Designing an antibody against a Pseudoalteromonas glutaredoxin domain-containing protein

The target is a glutaredoxin domain-containing protein from Pseudoalteromonas: MNIIKYLALFVVTLGLGWFGGTYGLQAVQNIFASQQIEKGDYALYGINEQTQVKLYTTQWCPFCKKATEYLVSRKIEFIKVDIEKNPEALKEFEALGGEVLPIILVSDGLIRGFNEAALESQLKSKNLL

The starting antibody Fv, its heavy chain (HC) and light chain (LC) each numbered sequentially, is: VH: QVQLQESGPGLVKPSQTLSLTCSFSGFSLSDNNNIVGWIRQPSGKGLEWLAYIWPDDTKTYNPSLKSRLTISKDTSKNQVSLKITSVTAADTAVYFCARNFLRYPAYWGQGTLVTVSS VL: DIQMTQSTSSLSASVGDRVTITCRASQRIDNILAWYQQKPGKAVKLLIYYANRLLSGVPSRFSGSGSGTDYTLTISSLQQEDFATYFCQQADTDAYTFGQGTKLEIK

Structure prediction before any mutation:
């Protein structure tokens, strides 16, 4: 019967190691995801209580399609603007320092490109996901 | 800082296949956010686009040259290549690779001269 | 294919001059047009995109204008380093086309 106690201790020790490693990995991922989010006041770009998510896109951009699909699949309300068809959207994209598509605004956060981890983290922190 | 460097044979005989390679540094092709491709300039003449690879790996070729062109991407080497088959003297040019800003070629290599001569 | 025409192949000017270079498209291109600078032995530089948007790091003496089929690059006060060949390019279609170039020479 002492072997059962040692097996139980071994399993608990492995579980604590796995659990601690899992939380450590999540903490690193959360820090890395938060470093990819530029915090600011985006009200001048149309972010308000009714419009928390805005996506700057083009029709040819594959990562813009992926970001759109992500938001739609999770039933997130958002505004999508095309910077090639809307001159004011182009000016906003440039003012946000745009070189990479898409630019995604979520409340007080700006995400460059389609970074799913950063997007998910920001949406959850704002109770939008 | 994005840097592009063309590499080519310098001299190619008529009817052979011209092979060009563009190496990127300061950016990764595996990120797939950018259009990359090839433009050429014959001596004393204007610029002629040849081919682009789009972020979704769609390939677009100049229609007048399409039957002779092959563009490919090797993300493990961070390289884009162009092949031109059945070359003639008309293919003598400086060949540039470029990476776009949005849909515009913005970051160009310095070019490599390829001469087609017997 | 959309043809891009630069009617002037060569233009002479002095430092300090205001210079304009024109470009005409064979059909409407919805301002999806760029301007480039080329100097011998140097990489080609993008100056202007979407007809009138200055790329970051390009001097403010460069400006673009026009719409529809007629486009213009302007250098408000020519500098020594501006002597180069200038190309327009449409990107309205996937079959990108360039103007034949305008060489800006010292007078």
């Amino acid at each position: 019967m002492n072997i059962i106690k040692y097996l139980a201790l071994f399993v608990v020790t492995l579980g604590l190691g796995w659990f601690g490693g899992t939380y450590g990995l999540q903490a690193v991922q959360n820090i890395f995801a938060s470093q990819q989010i530029e915090k600011g006041d985006y009200a001048l770009y149309g972010i308000n209580e009714q419009t928390q998510v805005k996506l700057y896109t083009t029709q040819w951009c594959p990562f813009c399609k992926k970001a759109t699909e992500y938001l739609v699949s999770r039933k997130i309300e958002f505004i999508k603007v095309d910077i090639e068809k809307n001159p004011e959207a182009l000016k906003e994209f440039e003012a946000l320092g745009g070189e990479v598509l898409p630019i995604i605004l979520v409340s007080d956060g700006l995400i460059r490109g389609f970074n799913e981890a950063a997007l998910e983290s920001q949406l959850k922190s704002k109770n939008l996901l | 800082q994005v840097q592009l460097q063309e590499s080519g044979p310098g001299l190619v005989k008529p009817s052979q296949t011209l092979s060009l390679t563009c190496s990127f540094s300061g950016f990764s092709l595996s990120d797939n956010n950018n259009i990359v491709g090839w433009i050429r300039q014959p001596s004393g003449k204007g610029l002629e686009w040849l081919a682009y690879i789009w972020p979704d790996d769609t390939k677009t070729y100049n229609p007048s040259l399409k039957s002779r062109l092959t563009i490919s991407k090797d993300t493990s080497k961070n390289q884009v290549s162009l092949k031109i088959t059945s070359v003639t003297a008309a293919d003598t040019a400086v060949y540039f690779c470029a990476r776009n800003f949005l849909r515009y070629p913005a970051y160009w290599g310095q070019g490599t001269l390829v001469t087609v001569s017997s | 294919d959309i043809q891009m025409t630069q009617s002037t192949s060569s233009l002479s000017a002095s430092v300090g001059d205001r210079v304009t270079i024109t470009c005409r498209a064979s059909q409407r291109i919805d301002n999806i047009l760029a301007w480039y600078q080329q100097k011998p032995g140097k990489a080609v530089k993008l100056l202007i995109y979407y007809a009138n948007r200055l790329l970051s790091g390009v001097p403010s003496r460069f400006s673009g204008s026009g719409s529809g089929t007629d486009y213009t690059l302007t250098i408000s006060s020519l500098q020594q380093e501006d002597f180069a060949t200038y190309f327009c390019q449409q990107a309205d279609t996937d079959a990108y086309t360039f103007g034949q170039g305008t060489k800006l020479e010292i007078k």

Every structure and binding outcome here is computed rather than measured.

LC Ala95 has no steady target contact. Is LC A95V a predicted gain, a loss or neutral for binding?

Result: Neutral. Valine makes no steady contact either, and the starting design remains the template, the best design so far.

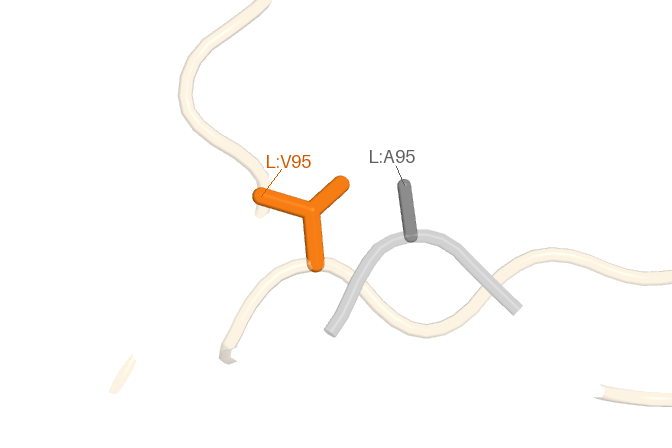
LC A95V, with the old side chain gray and the new orange; target residues, blue when shown, are too distant to draw. Each close-up shows one of several predicted models, with close polar atoms joined by dashes; the text goes by what most predictions agree on, which may be fewer bonds.

HC Asn33 rests against target Phe63, while HC Arg103 lies against target Trp60 and forms a salt bridge with Glu84. Are HC N33S and R103L together a predicted help, a hindrance or neither?

Result: A large hindrance. The variant cannot be placed reliably on the target. Losing the salt bridge is a plausible cause, but either replacement could be responsible.

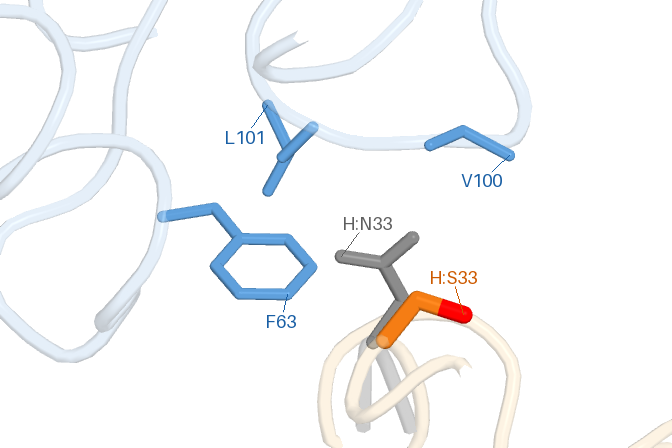
HC N33S beside target Phe63, Val100 and Leu101.

LC Leu55 makes no lasting target contact. What consequence does LC L55Q have for predicted binding?

Result: Essentially none. Glutamine also stays out of contact, which probably explains why the added polarity is tolerated.

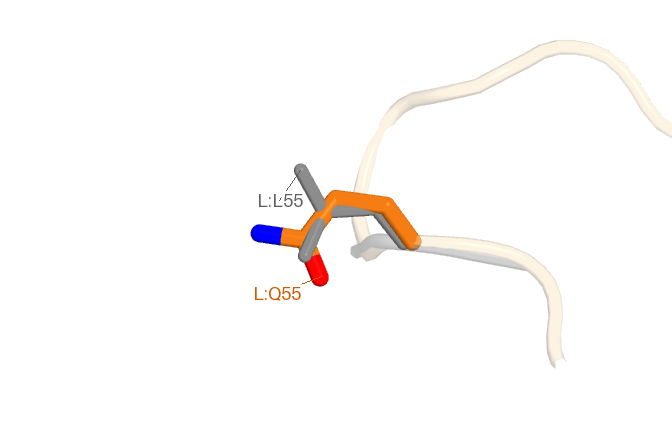
LC L55Q, with no target residue close enough to draw.

HC Tyr107 only grazes target Glu99. Is the HC Y107F variant predicted to be better, worse or a tie?

Result: Far worse. No dependable binding arrangement emerges, although only a hydroxyl is removed. The faint contact does not explain this; the hydroxyl may help support the CDR-H3 loop.

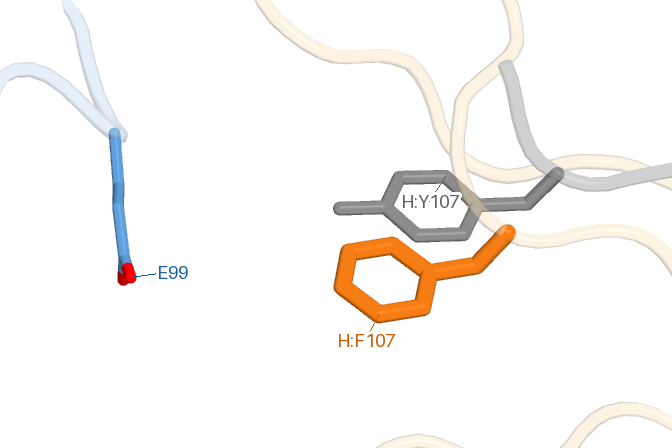
HC Y107F beside target Glu99.

HC Pro55 has no steady target contact, and HC Phe101 leans on target Glu99. Would HC P55S with F101H be expected to bind better or worse than the template?

Result: About the same. Histidine keeps the Glu99 contact, suggesting that another ring can serve here. HC Ser55 and Asp56 both reach target Phe63, without net benefit.

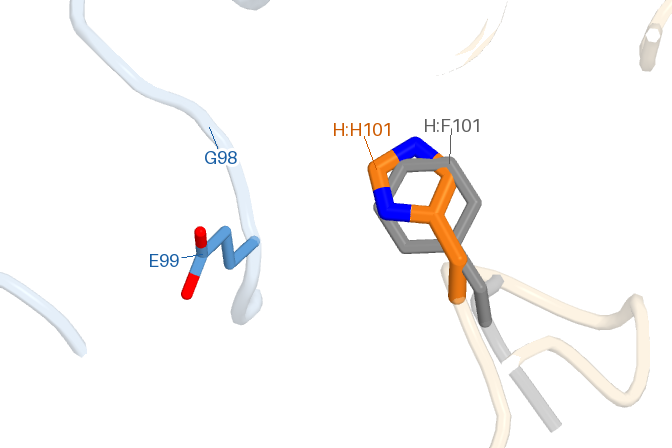
HC F101H beside target Gly98 and Glu99.

LC Asp92 does not consistently touch the target. Does LC D92Y count as a predicted gain, a loss or neutral?

Result: Neutral. Despite its size, tyrosine finds no steady partner on the target.

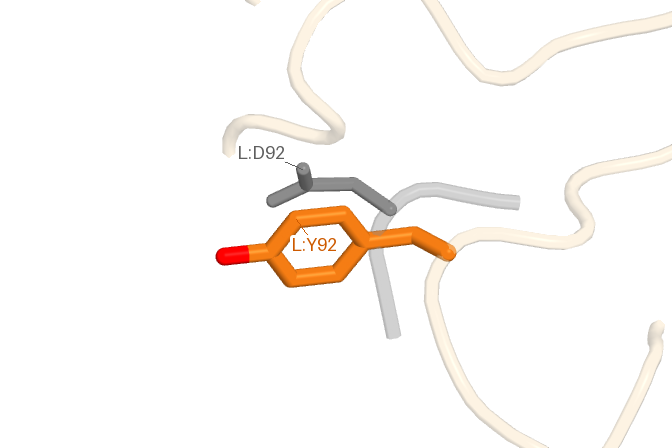
LC D92Y, with no target residue in range.

HC Asp31 lacks steady target contact, whereas HC Arg103 engages target Trp60 and Glu84. Do HC D31A and R103Y together help predicted binding, hinder it or neither?

Result: They hinder it greatly. No reliable complex is modelled. Tyrosine cannot supply arginine's positive charge, a likely cost beside Glu84, though the alanine may contribute too.

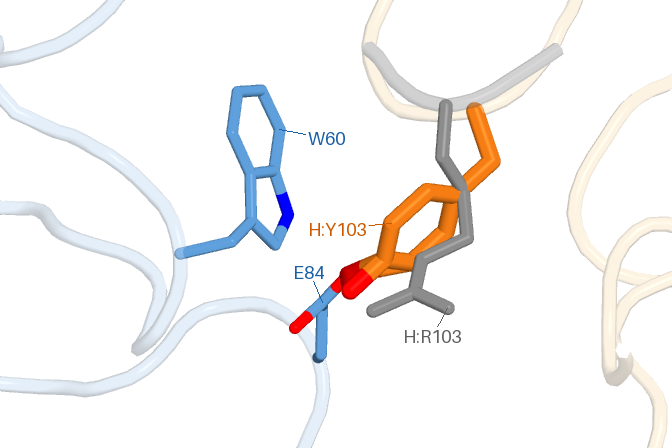
HC R103Y beside target Trp60 and Glu84.

What happens to predicted binding when HC D31L alone replaces that noncontacting aspartate?

Result: It becomes weaker. Leucine makes no steady contact, while HC Ile35 now meets target Trp60. These contacts do not explain the loss; perhaps aspartate favors a useful CDR-H1 shape.

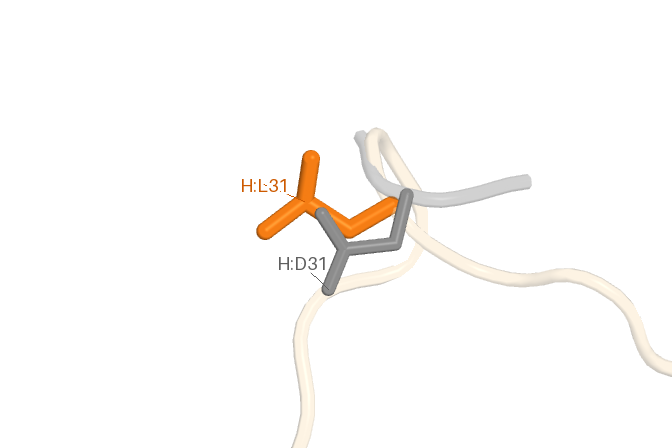
HC D31L, with no target residue near enough to show.

HC Ser30 has no steady target contact, and HC Asn32 just brushes target Phe63. Is HC S30T with N32Q predicted to be better, worse or a tie?

Result: Better, and this variant becomes the template. HC Gln32 nestles against target Phe63, Gly113 and Phe114 and hydrogen-bonds to the Phe114 backbone. HC Asp56 also gains contact with Phe63. Glutamine's extra methylene probably brings its amide within reach of the backbone. HC Thr30 makes no steady contact, but an indirect contribution remains possible.

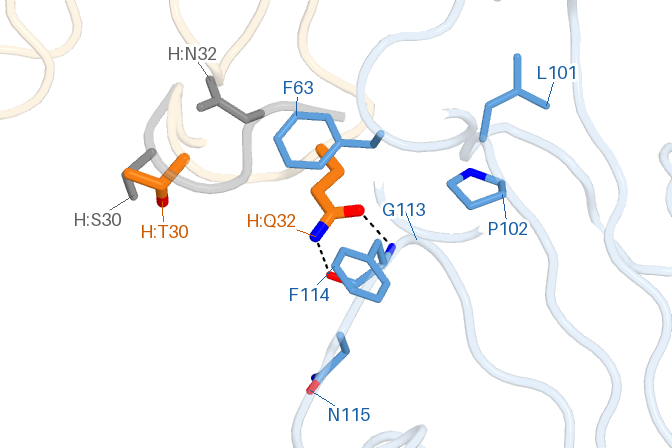
HC N32Q and S30T, with target residues including Phe63, Gly113 and Phe114.

Neither LC Asp92 nor LC Tyr96 steadily touches the target. Would LC D92Y with Y96P be expected to bind better or worse than the template?

Result: Better, and both replacements carry forward. Neither new residue makes steady contact, but HC Asn33 gains a hydrogen bond to the backbone of target Leu101, and LC Tyr50 shifts its hydrogen bond from the backbone of target Glu84 to its side chain. HC Asp56 loses target Phe63, and LC Ile32 eases away from Glu84. Proline may reshape CDR-L3 and adjust its neighbors. LC D92Y was neutral on the earlier template, which points toward the proline or the combination.

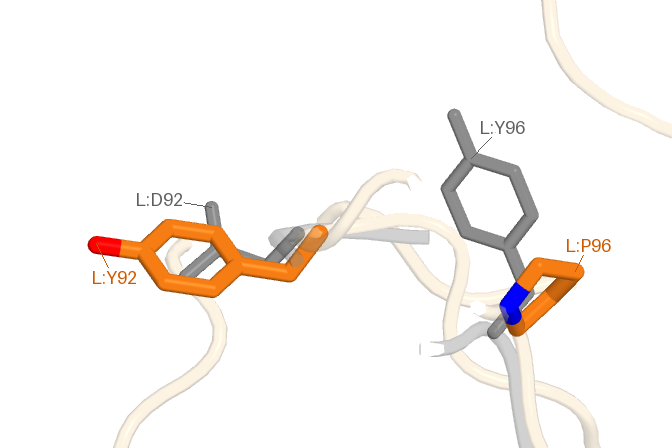
LC D92Y and Y96P, with no target residue in range.

HC Tyr104 has no lasting target contact. Is HC Y104F a predicted gain, a loss or neutral?

Result: A gain, giving a new template. Phenylalanine also stays out of contact, but HC Asn33 gains a hydrogen bond to the backbone of target Glu99, while HC Pro55 leaves target Phe63. The benefit seems indirect, perhaps through how the loops settle together.

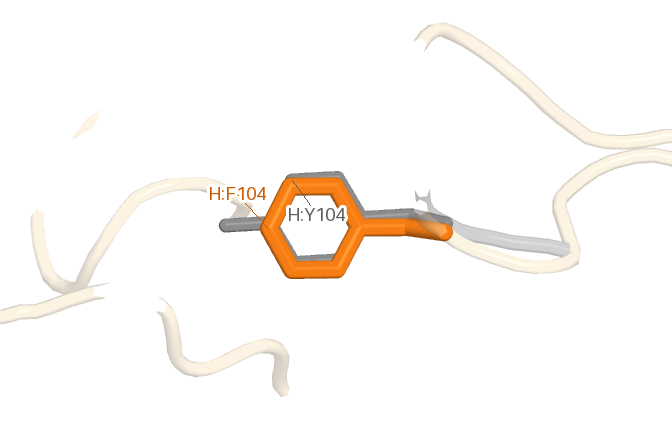
HC Y104F, with no target residue close enough to draw.

HC Gln32 touches target Phe63 and Phe114 and bonds to the latter's backbone; HC Asp56 rests on target Pro62. Are HC Q32F and D56W together a predicted help, a hindrance or neither?

Result: A hindrance. HC Trp56 spreads over target Pro62, Phe63 and Lys66, and HC Asn33 and Pro55 meet Phe63, but HC Phe32 only skims it. The backbone bonds to target Phe114 and Glu99 disappear, and the added packing apparently cannot compensate.

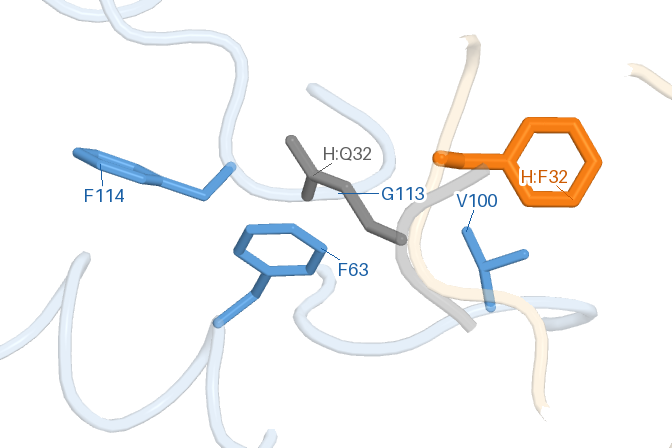
HC Q32F beside target Phe63, Val100, Gly113 and Phe114.

HC Arg103 lies against target Trp60 and pairs with Glu84, which LC Ile32 scarcely reaches. What consequence does HC R103Y with LC I32H have for predicted binding?

Result: It becomes much weaker, with no trustworthy placement on the target. Every variant lacking this arginine fares very badly, suggesting that its charge and reach matter, although none replaces it alone.

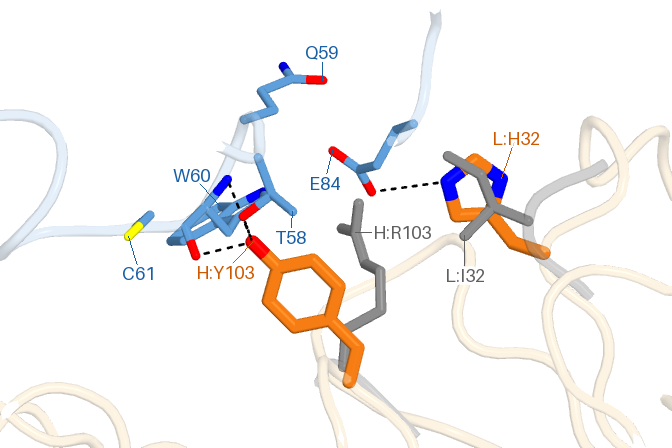
HC R103Y and LC I32H, with target residues including Trp60 and Glu84.

LC Arg53 lies along target Leu90 and forms a salt bridge with Glu94. Is the LC R53N variant predicted to be better, worse or a tie?

Result: Worse. Asparagine hardly reaches either residue, probably because it is too short, and it has no charge to offer. Elsewhere, HC Pro55 regains target Phe63 and HC Asn33 loses its bond to target Glu99.

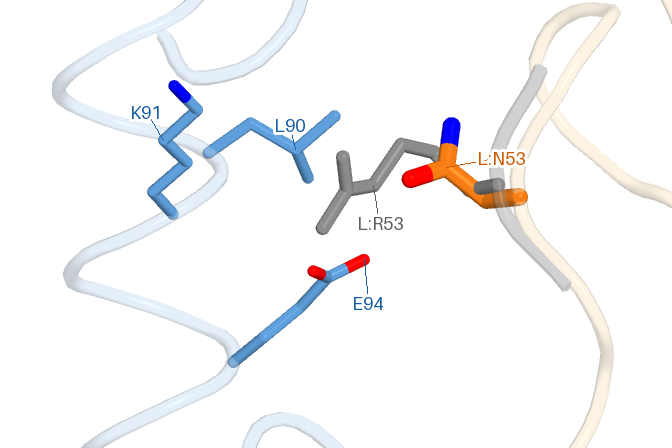
LC R53N beside target Leu90, Lys91 and Glu94.

HC Trp54 sits against target Trp60, and HC Asp56 against target Pro62. Would HC W54I with D56F be expected to bind better or worse than the template?

Result: Neither; about the same, so the template stays. HC Ile54 gives up Trp60 and only grazes Pro62, while HC Phe56 covers target Pro62, Phe63 and Lys66. HC Pro55 gains Phe63, and HC Asn33 loses its bond to target Glu99. The new packing may offset these losses.

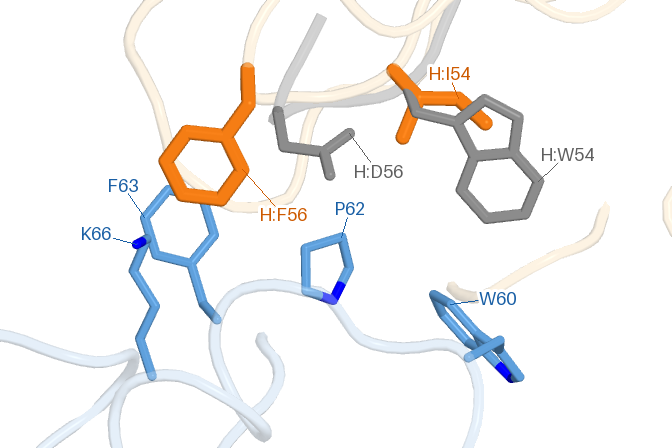
HC W54I and D56F beside target Trp60, Pro62, Phe63 and Lys66.

HC Gln32 engages target Phe63 and Phe114. LC Tyr50 touches target Leu90 and Glu84, hydrogen-bonding to the latter. Is HC Q32V with LC Y50L a predicted gain, a loss or neutral?

Result: A large loss. No convincing complex emerges. Both new side chains lack hydrogen-bonding groups, so two separate attachment points probably weaken at once.

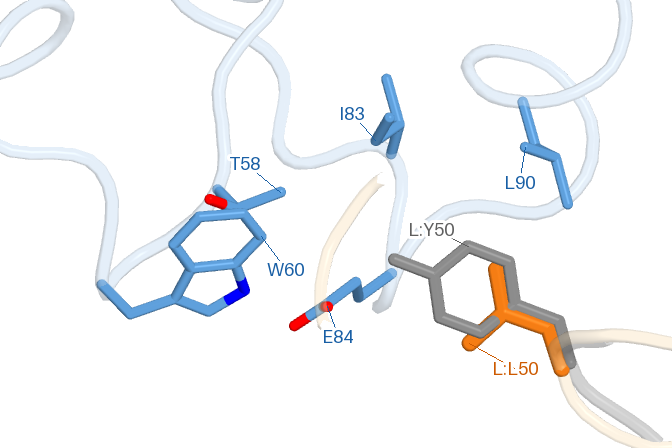
LC Y50L, with target residues including Trp60, Glu84 and Leu90.

In the template, HC Gln32 holds target Phe63 and Phe114, and HC Phe101 leans on target Glu99. Do HC Q32V and F101Y together help predicted binding, hinder it or neither?

Result: They hinder it. HC Val32 makes no steady contact. HC Tyr101 keeps Glu99 and hydrogen-bonds to target Glu94, against which LC Tyr49 now also presses. HC Asn34 takes over the Glu99 backbone bond from HC Asn33, and HC Pro55 meets target Phe63. Losing the glutamine probably outweighs these additions.

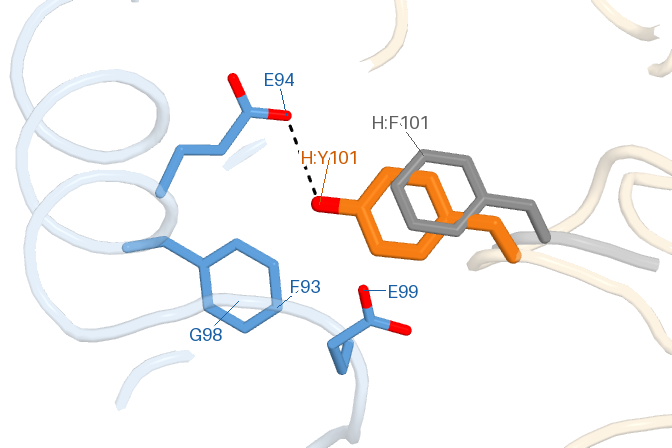
HC F101Y beside target Phe93, Glu94, Gly98 and Glu99.

The best design carries HC S30T, N32Q and Y104F with LC D92Y and Y96P. Its interface is modelled with confidence, and it is predicted to bind far better than the start: VH: QVQLQESGPGLVKPSQTLSLTCSFSGFSLTDQNNIVGWIRQPSGKGLEWLAYIWPDDTKTYNPSLKSRLTISKDTSKNQVSLKITSVTAADTAVYFCARNFLRFPAYWGQGTLVTVSS VL: DIQMTQSTSSLSASVGDRVTITCRASQRIDNILAWYQQKPGKAVKLLIYYANRLLSGVPSRFSGSGSGTDYTLTISSLQQEDFATYFCQQAYTDAPTFGQGTKLEIK

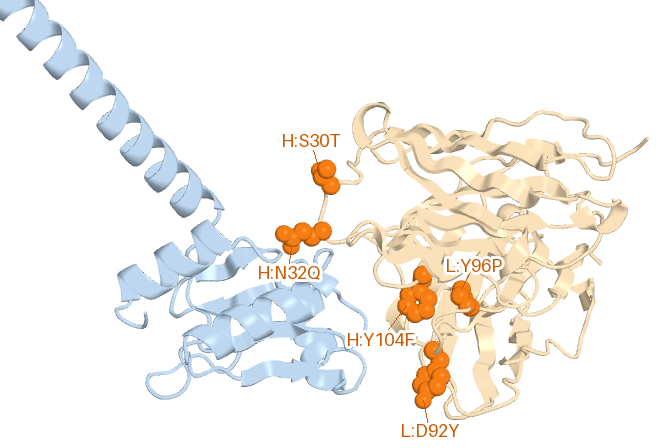
The final complex, with the target pale blue, the binder pale orange and side chains that differ from the start as orange spheres.

The predictions favor long, positive side chains facing the target's Glu84 and Glu94, supplied by HC Arg103 and LC Arg53 and supported by hydrogen bonds from LC Tyr50 and Tyr49. They also favor amides that reach the target backbone: HC Gln32 at Phe114 and HC Asn33 at Glu99.

Hydrophobic packing completes the interface. HC Leu102, never varied, meets target Trp60, Phe93 and Leu101, while HC Trp54 meets Trp60 and HC Phe101 meets Glu99. Away from direct contact, the predictions favor HC Phe104 and the LC Tyr92 and Pro96 pair.

They argue against removing either arginine, making HC position 32 hydrophobic, putting leucine at HC position 31 or dropping the hydroxyl of HC Tyr107. Aromatics at HC position 56 widen the contact but bring no net predicted gain when paired with replacements that sacrifice existing interactions.